Designing a nanobody against a cyanobacterial anti-sigma factor antagonist

The target was an anti-sigma factor antagonist from Cyanobacteriota, possibly a single domain of the full protein.

Target sequence: MPGFDKVSPLRIDREIGQHCQIFRLSGIFDVFSVPTFCRVLEKSVEENPRNSILDFTDVDLIDSSSFGVLVDLCKKIQKNGGTLQIVGSPRVARVIQCLRLEQFLSLQPSVDAALRNLEKS

Its binding site comprised a strand from R11 to I16, the loop residues G17, Q18 and N48, and the helical residues T36, R39, V40 and K43. The binder was a nanobody of 119 residues, numbered sequentially along the chain rather than by an antibody scheme.

Starting sequence: QVQLVESGGGLVQAGGTLKLSCAASGSDIIFDEMAWYRQAPGKQRELVASIKRSGPTKYADSVKGRFTISKDNAENTLYLRMNSLKPEDTAVYYCKAMVDGPDVRVSYWGQGTQVTVSS

Predicted complex (target, then binder):
Amino acid sequence: MPGFDKVSPLRIDREIGQHCQIFRLSGIFDVFSVPTFCRVLEKSVEENPRNSILDFTDVDLIDSSSFGVLVDLCKKIQKNGGTLQIVGSPRVARVIQCLRLEQFLSLQPSVDAALRNLEKS
Amino acid sequence: QVQLVESGGGLVQAGGTLKLSCAASGSDIIFDEMAWYRQAPGKQRELVASIKRSGPTKYADSVKGRFTISKDNAENTLYLRMNSLKPEDTAVYYCKAMVDGPDVRVSYWGQGTQVTVSS
């Protein structure tokens, strides 16, 4: 019988395009997985500092401490001339809105919407 | 840096045949999977066909029996042979190559090549 409480570690798919990069995340995004994500994102921004999209659609769990890290990363990326947009599940979007973090985090309803927003800039 | 360059697109009449190529350059990376995607105007990008390094392939139902994906490992080149083309196959076709790392799966996209099938 398969395991009952399977927990997926954080998986990161980095998609490198001509105009931006997309990080598609799945599994658990918490205090234990955030350091790995930060290393991946920071290295990626050094290679391509312009525009990044973080797709949390398939993230099963995200804890509240992780939002502070996202704000700090967004500020760092903006300081280097890039952008950071967040695509979340309805649950993640509601938490960002309830915490009033949308003024610090560019939240988009889909990756397609985030890509269209880059074209307006 | 990895670059993917698609070629072989163009205008063809319905029922015709095209062969797309995607050459990977600028890297010694051995890709774990390569794929063709397509995007028609106003539609979402969709998987057409994929091939894993170990050999297994997948096809969208709409192209099964008409399209064949293959890879030349020695030349690091991906192919798509498209037979019995229909106007519905009109789209920009994109090459995608994927490599699995310990912390991250990295995907690379080409710029695309236009395929237009006239009736």
């Amino acid at each position: 019988m398969p395991g009952f409480d399977k927990v997926s570690p954080l998986r990161i798919d980095r998609e490198i395009g001509q105009h931006c990069q997309i990080f598609r995340l799945s599994g658990i995004f918490d205090v234990f997985s955030v350091p790995t994500f930060c290393r991946v994102l920071e290295k990626s921004v050094e290679e391509n500092p312009r525009n990044s999209i973080l797709d949390f659609t398939d993230v099963d769990l995200i804890d509240s401490s992780s939002f502070g890290v996202l704000v700090d990363l967004c500020k760092k990326i903006q300081k280097n001339g890039g952008t950071l947009q967040i695509v979340g599940s309805p649950r993640v979007a509601r938490v960002i809105q309830c915490l009033r973090l949308e003024q610090f985090l560019s939240l988009q309803p889909s990756v397609d919407a985030a890509l269209r927003n880059l074209e307006k800039s | 840096q990895v670059q993917l360059v698609e070629s072989g697109g163009g205008l063809v009449q319905a029922g015709g045949t095209l062969k797309l190529s995607c050459a990977a350059s600028g890297s010694d990376i051995i890709f774990d999977e390569m794929a063709w995607y397509r995007q028609a105007p106003g539609k979402q990008r969709e998987l057409v066909a994929s091939i894993k390094r170990s050999g297994p392939t997948k096809y969208a139902d709409s192209v099964k029996g008409r399209f064949t994906i293959s890879k030349d490992n020695a030349e690091n080149t991906l192919y798509l042979r498209m037979n019995s083309l229909k106007p519905e196959d009109t789209a920009v076709y994109y090459c995608k190559a994927m490599v699995d790392g310990p912390d991250v799966r990295v995907s690379y996209w080409g710029q695309g090549t236009q395929v237009t099938v006239s009736s």

In the starting model, the nanobody's CDR3 loop ran along the target strand. Binder residues R105 and S107, with framework residue W109, made backbone hydrogen bonds to target I12, R14 and I16, much as neighbouring strands pair in a sheet.

All structures and outcomes described here came from computer prediction and an assessment of the modelled interface, not from measurement. Each design carried one substitution in the binder and was compared with the parent sequence, meaning the best one found up to that point.

1. V104->D, in CDR3, made predicted binding stronger. Valine had rested against target I12, R14 and V40. Aspartate kept the contacts with I12 and V40 and formed a salt bridge with R14, so the gain probably came from placing a negative charge beside that arginine. This design became the parent sequence.

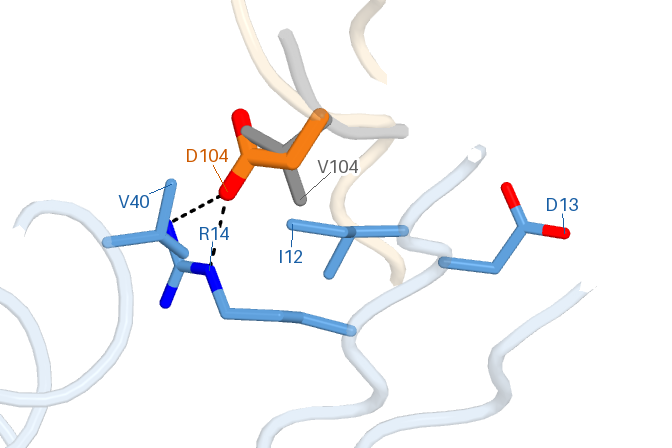
V104->D beside target I12, D13, R14 and V40, with the old side chain in gray, the new one in orange and target residues in blue. The close-ups each come from a single predicted structure, whose polar contacts are dashed; the text counts only contacts that most of the models share.

2. With D104->F, the modelled interface deteriorated sharply. Aspartate had touched target I12 and V40 and paired with R14, whereas the phenylalanine variant could not be placed reliably on the target. A large, neutral ring cannot form the salt bridge and may also have crowded the site. D104 stayed.

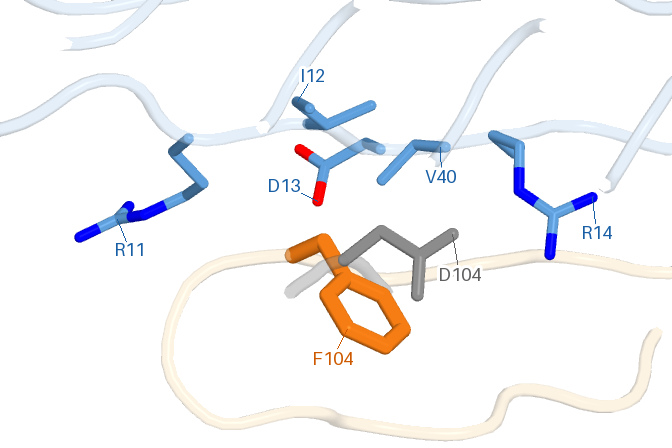
D104->F laid onto the parent's pose, with target R11, I12, D13, R14 and V40.

3. V106->H, also in CDR3, left predicted binding essentially unchanged. Histidine lay against target R14 and I16 as valine had, although binder S107 lost its contact with target E15. The position seemed to accept a somewhat larger, more polar side chain without benefiting from it, and valine was retained.

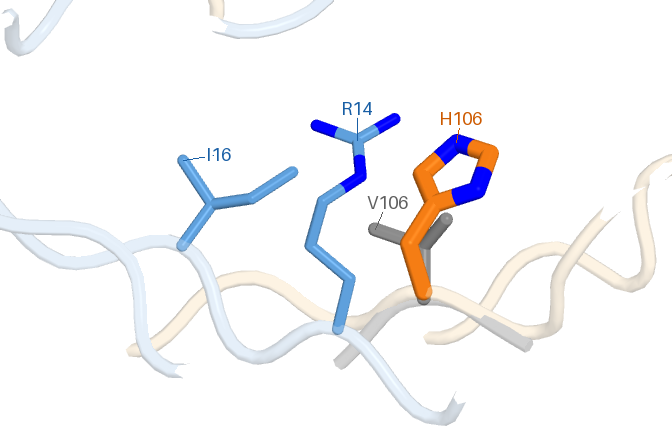
V106->H next to target R14 and I16.

4. D104->K gave weaker predicted binding. No dependable bound structure emerged, so the lysine's contacts were unknown. Reversing the charge plausibly replaced aspartate's attraction to target R14 with repulsion, and the substitution was dropped.

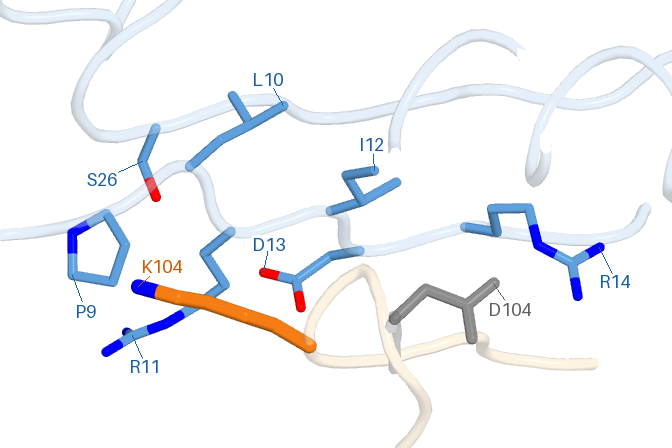
D104->K superimposed on the parent's pose, with target P9, L10, R11, I12, D13, R14 and S26.

5. After D103->T in CDR3, the modelled interface was about as good as before. In the parent sequence, aspartate touched target T36 and formed a salt bridge with R39. Threonine gave up these contacts and only grazed R11 and I12, which suggested that the salt bridge mattered little in this parent. D103 was kept.

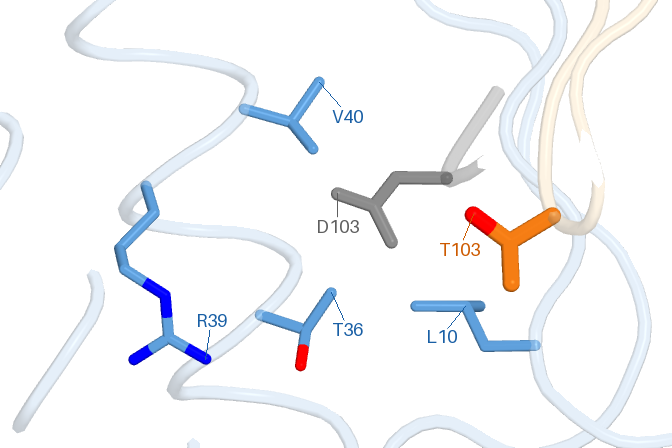
D103->T with target L10, T36, R39 and V40.

6. Y108->L, at the end of CDR3, made no appreciable difference to predicted binding. Both side chains leaned on target I16. A hydrophobic contact apparently sufficed here, with no particular need for the aromatic ring or its hydroxyl group. The parent sequence kept its tyrosine.

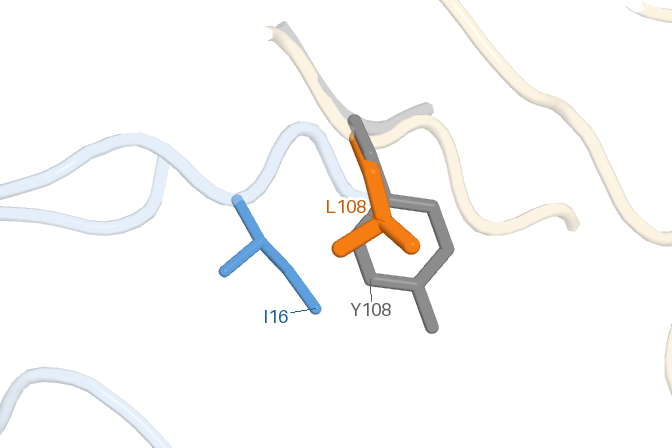
Y108->L beside target I16.

7. Predicted binding was weaker with D104->T. Threonine touched target I12 and made a hydrogen bond to its backbone, but the salt bridge with R14 and the contact with V40 disappeared. A small, neutral polar group thus seemed a poor replacement for the carboxylate, and aspartate remained.

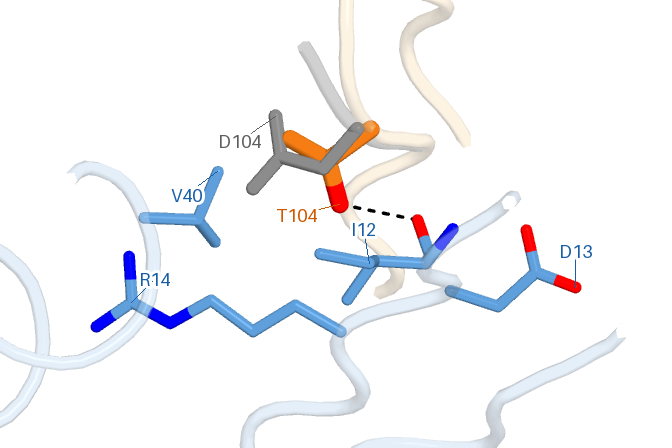
D104->T with target I12, D13, R14 and V40.

8. S107->D, in CDR3, caused a large deterioration of the modelled interface. Serine had sat against target E15 while its backbone paired with R14 and I16. The variant's position on the target was uncertain, but a likely explanation was repulsion between the new carboxylate and E15, in the middle of the paired strands. It was not carried forward.

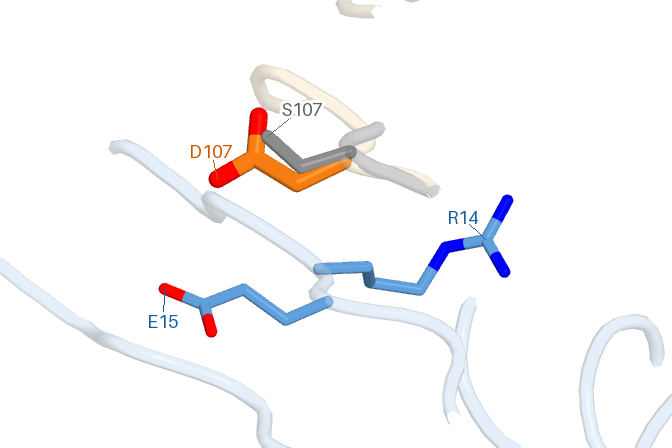
S107->D laid onto the parent's pose, near target R14 and E15.

9. D103->Y left the modelled interface at roughly the same level. Tyrosine lay across target T36 and V40, while the salt bridge to R39 was lost, as was the contact between binder S107 and target E15. The added contact with the helix may have offset those losses, but it brought no net gain, and the parent sequence stood.

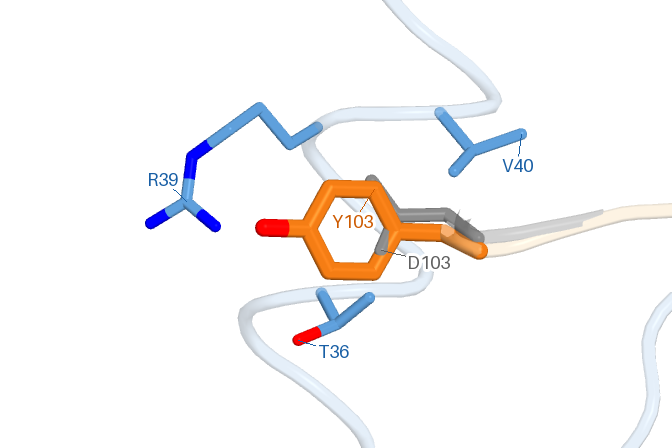
D103->Y with target T36, R39 and V40.

10. With D103->V, predicted binding held about steady. Valine preserved the contact with target T36 but could not pair with R39. In this parent, then, polar, aromatic and aliphatic replacements at position 103 had all been tolerated, though none displaced aspartate.

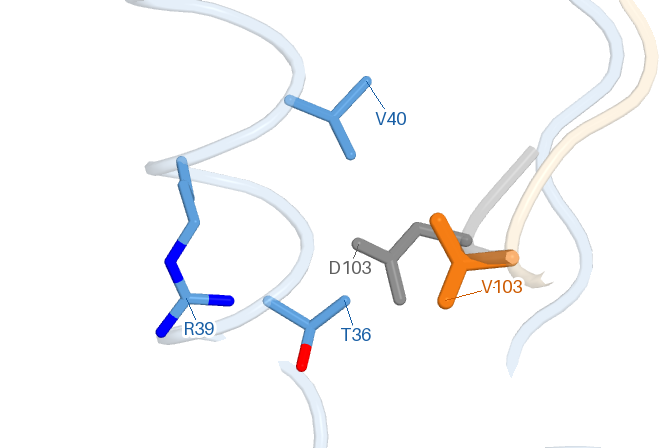
D103->V with target T36, R39 and V40.

11. R105->G, in CDR3, made predicted binding much weaker. Arginine had touched target D13, and its backbone had bonded to I12 and R14. The glycine variant yielded no trustworthy pose. Glycine can make the same backbone bonds in principle, but its flexibility may have destabilized the extended strand, and the side-chain contact was removed too. R105 was retained.

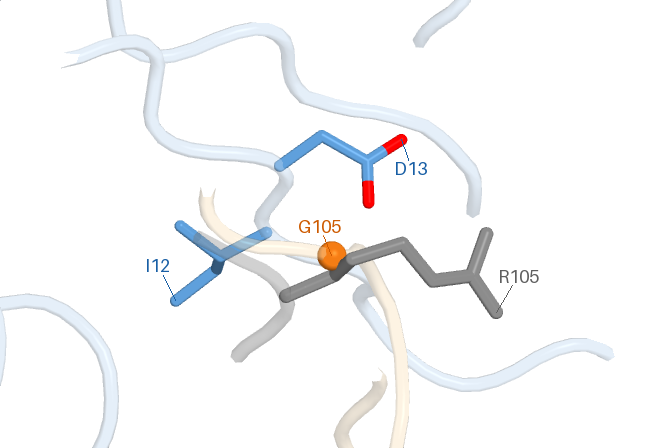
R105->G superimposed on the parent's pose, with target I12 and D13.

12. The modelled interface deteriorated greatly with Y108->P. Tyrosine had rested on target I16, whereas the proline variant had no clearly defined binding arrangement. Since leucine had been tolerated, the cause probably lay in the backbone: proline lacks an amide hydrogen and restricts the chain, here between binder residues 107 and 109, which both paired with I16. Tyrosine stayed.

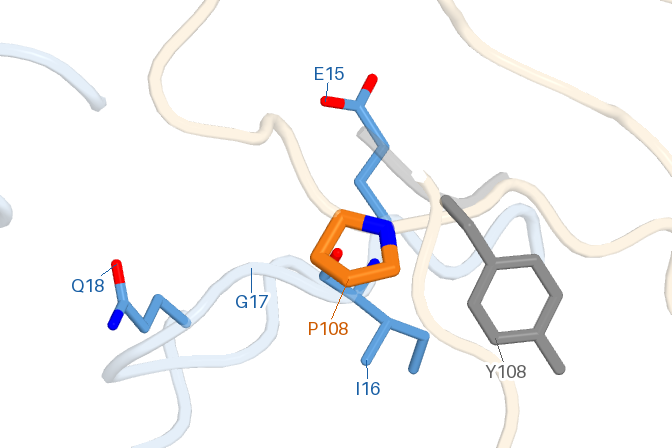
Y108->P laid onto the parent's pose, with target E15, I16, G17 and Q18.

13. I29->V, in CDR1, improved the modelled interface. Neither isoleucine nor the slightly smaller valine made a persistent contact with the target, so the contacts did not explain the result. An indirect effect on the nanobody's loops was possible but not demonstrated. The new parent sequence carried both V29 and D104.

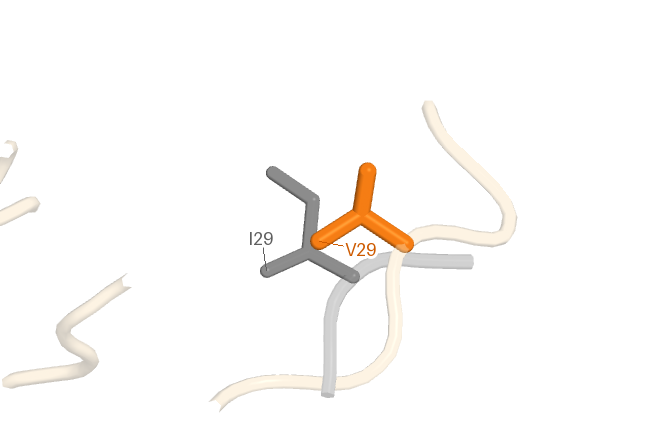
I29->V, with no target residue near enough to be drawn.

14. D103->T, now made in the parent containing V29, gave much weaker predicted binding. Threonine kept the contact with target T36 and lost the salt bridge to R39. That salt bridge had also been lost in design 5 at no evident cost, so its loss alone could not account for the difference. The effect of this substitution apparently depended on the rest of the sequence. D103 remained.

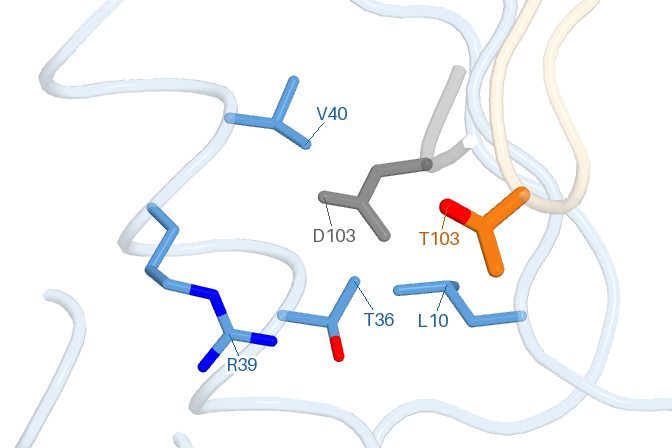
D103->T in the V29 parent, with target L10, T36, R39 and V40.

15. D104->V, which restored the starting residue, made the modelled interface deteriorate severely. The variant could not be positioned with confidence, and valine offered no charge to pair with target R14. The direction of the effect agreed with every earlier comparison at this position, reinforcing the inference that the negative charge mattered. Aspartate was kept.

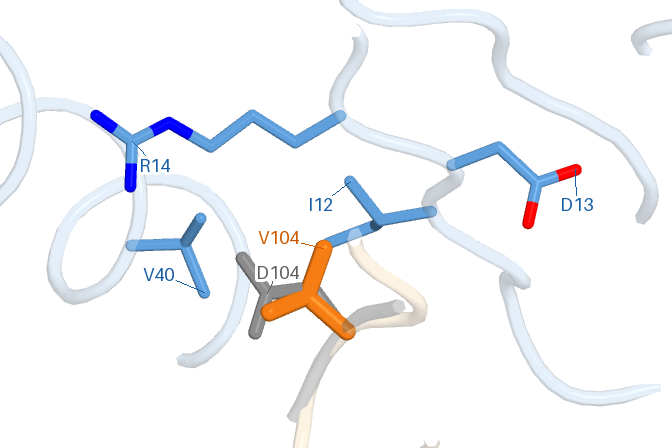
D104->V laid onto the parent's pose, with target I12, D13, R14 and V40.

16. Predicted binding became much stronger with S107->N. Asparagine preserved the backbone pairing with target R14 and I16 and the contact with E15, and it added a hydrogen bond to E15. Elsewhere, binder D104 gained a salt bridge with target K43, and binder W109 recovered a hydrogen bond to E15 seen in the starting model. Asparagine resembles aspartate in size, but its neutral amide can donate a hydrogen bond to a carboxylate, which probably explained the contrast with design 8. This design became the parent sequence.

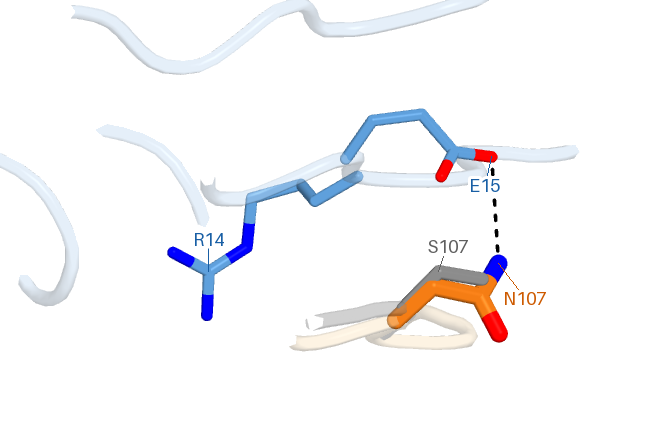
S107->N beside target R14 and E15.

17. D103->F led to far weaker predicted binding. Phenylalanine touched target T36 but could not keep the salt bridge with R39, and the neighbouring binder residue D104 lost its contacts with V40 and K43. A new contact between binder Q1 and target E47 did not compensate. The loop may have shifted against the helix, although bulk alone was an unlikely cause, as tyrosine had been tolerated in an earlier parent. D103 stayed in place.

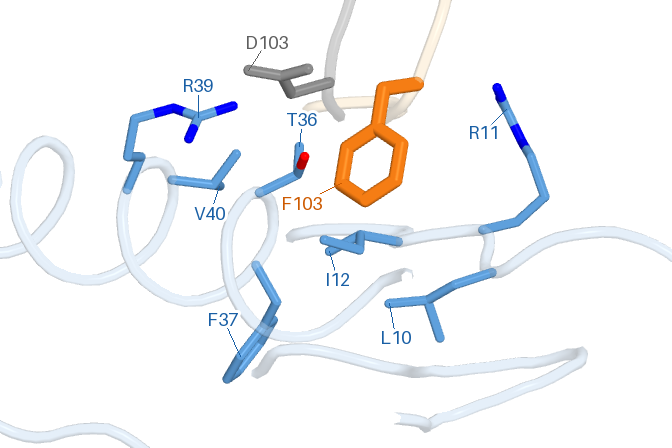
D103->F with target L10, R11, I12, T36, F37, R39 and V40.

18. With V106->W, the modelled interface deteriorated markedly. Tryptophan touched target R14 and I16 as valine had, and binder D104 and N107 made additional contacts with R14. However, D104 lost its salt bridge to K43, N107 its hydrogen bond to E15, and binder W109 its backbone hydrogen bond to target Q18. The indole, larger than the histidine accepted earlier, probably pushed the surrounding residues out of position. Valine was retained.

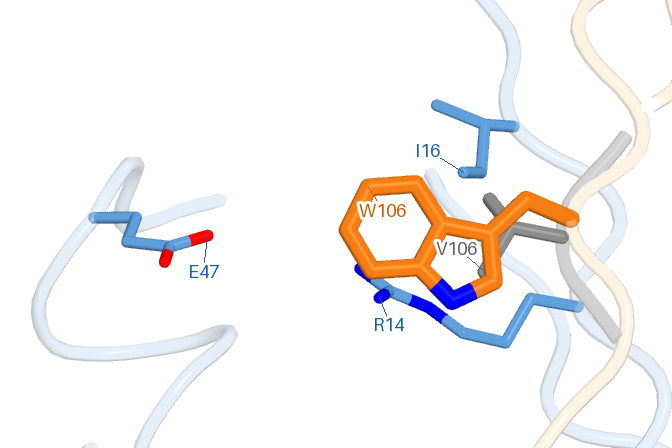
V106->W with target R14, I16 and E47.

19. N107->W made predicted binding weaker. Tryptophan maintained the backbone pairing with target R14 and I16 and still lay against E15, but the hydrogen bond to E15 was gone. Binder R105 gained a salt bridge with target D13, without making up the difference. A compact amide seemed better suited to reaching the glutamate than a large ring, and N107 was kept.

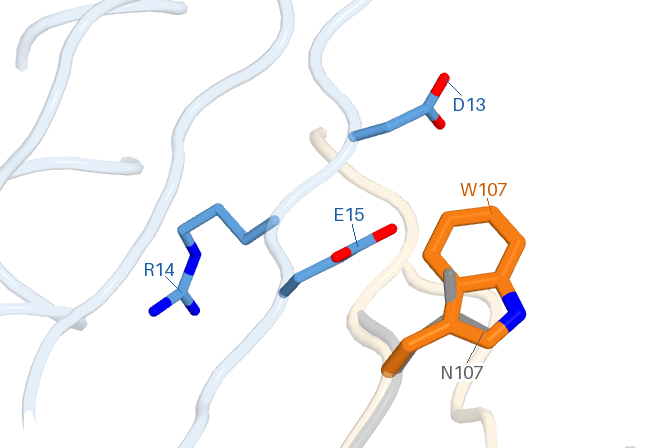
N107->W with target D13, R14 and E15.

The best design overall was design 16, which combined I29->V/V104->D/S107->N. Its predicted binding was much stronger than that of the starting nanobody, and its interface was modelled with confidence.

Final sequence: QVQLVESGGGLVQAGGTLKLSCAASGSDVIFDEMAWYRQAPGKQRELVASIKRSGPTKYADSVKGRFTISKDNAENTLYLRMNSLKPEDTAVYYCKAMVDGPDDRVNYWGQGTQVTVSS

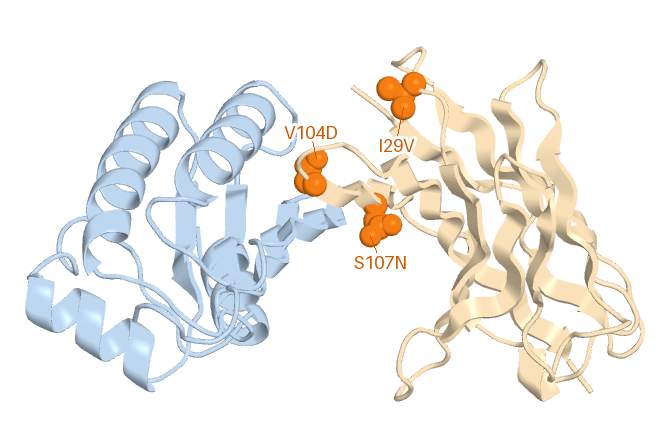
The whole final complex, with the target in pale blue, the binder in pale orange and the side chains that differ from the start as orange spheres.

For this target, the predictions favored an extended binder strand whose backbone at positions 105, 107 and 109 paired with target I12, R14 and I16. Along that strand, they favored aspartate at 104, within reach of target R14 and K43, and asparagine at 107, where it could donate a hydrogen bond to E15 alongside binder W109. Arginine at 105 was preferred to glycine, despite lying near the like charge of target R11.

Positions 106 and 108 covered target I16, and the models accepted valine or histidine at the first and tyrosine or leucine at the second. Aspartate, facing target R39, was the safest choice at 103, since replacements were tolerated in an early parent but costly in later ones. Valine was favored at 29, for reasons the contacts did not reveal. The predictions argued against a neutral or positive residue at 104, a negative charge at 107, tryptophan at 106 or 107, and glycine at 105 or proline at 108, where the strand probably needed to hold its shape.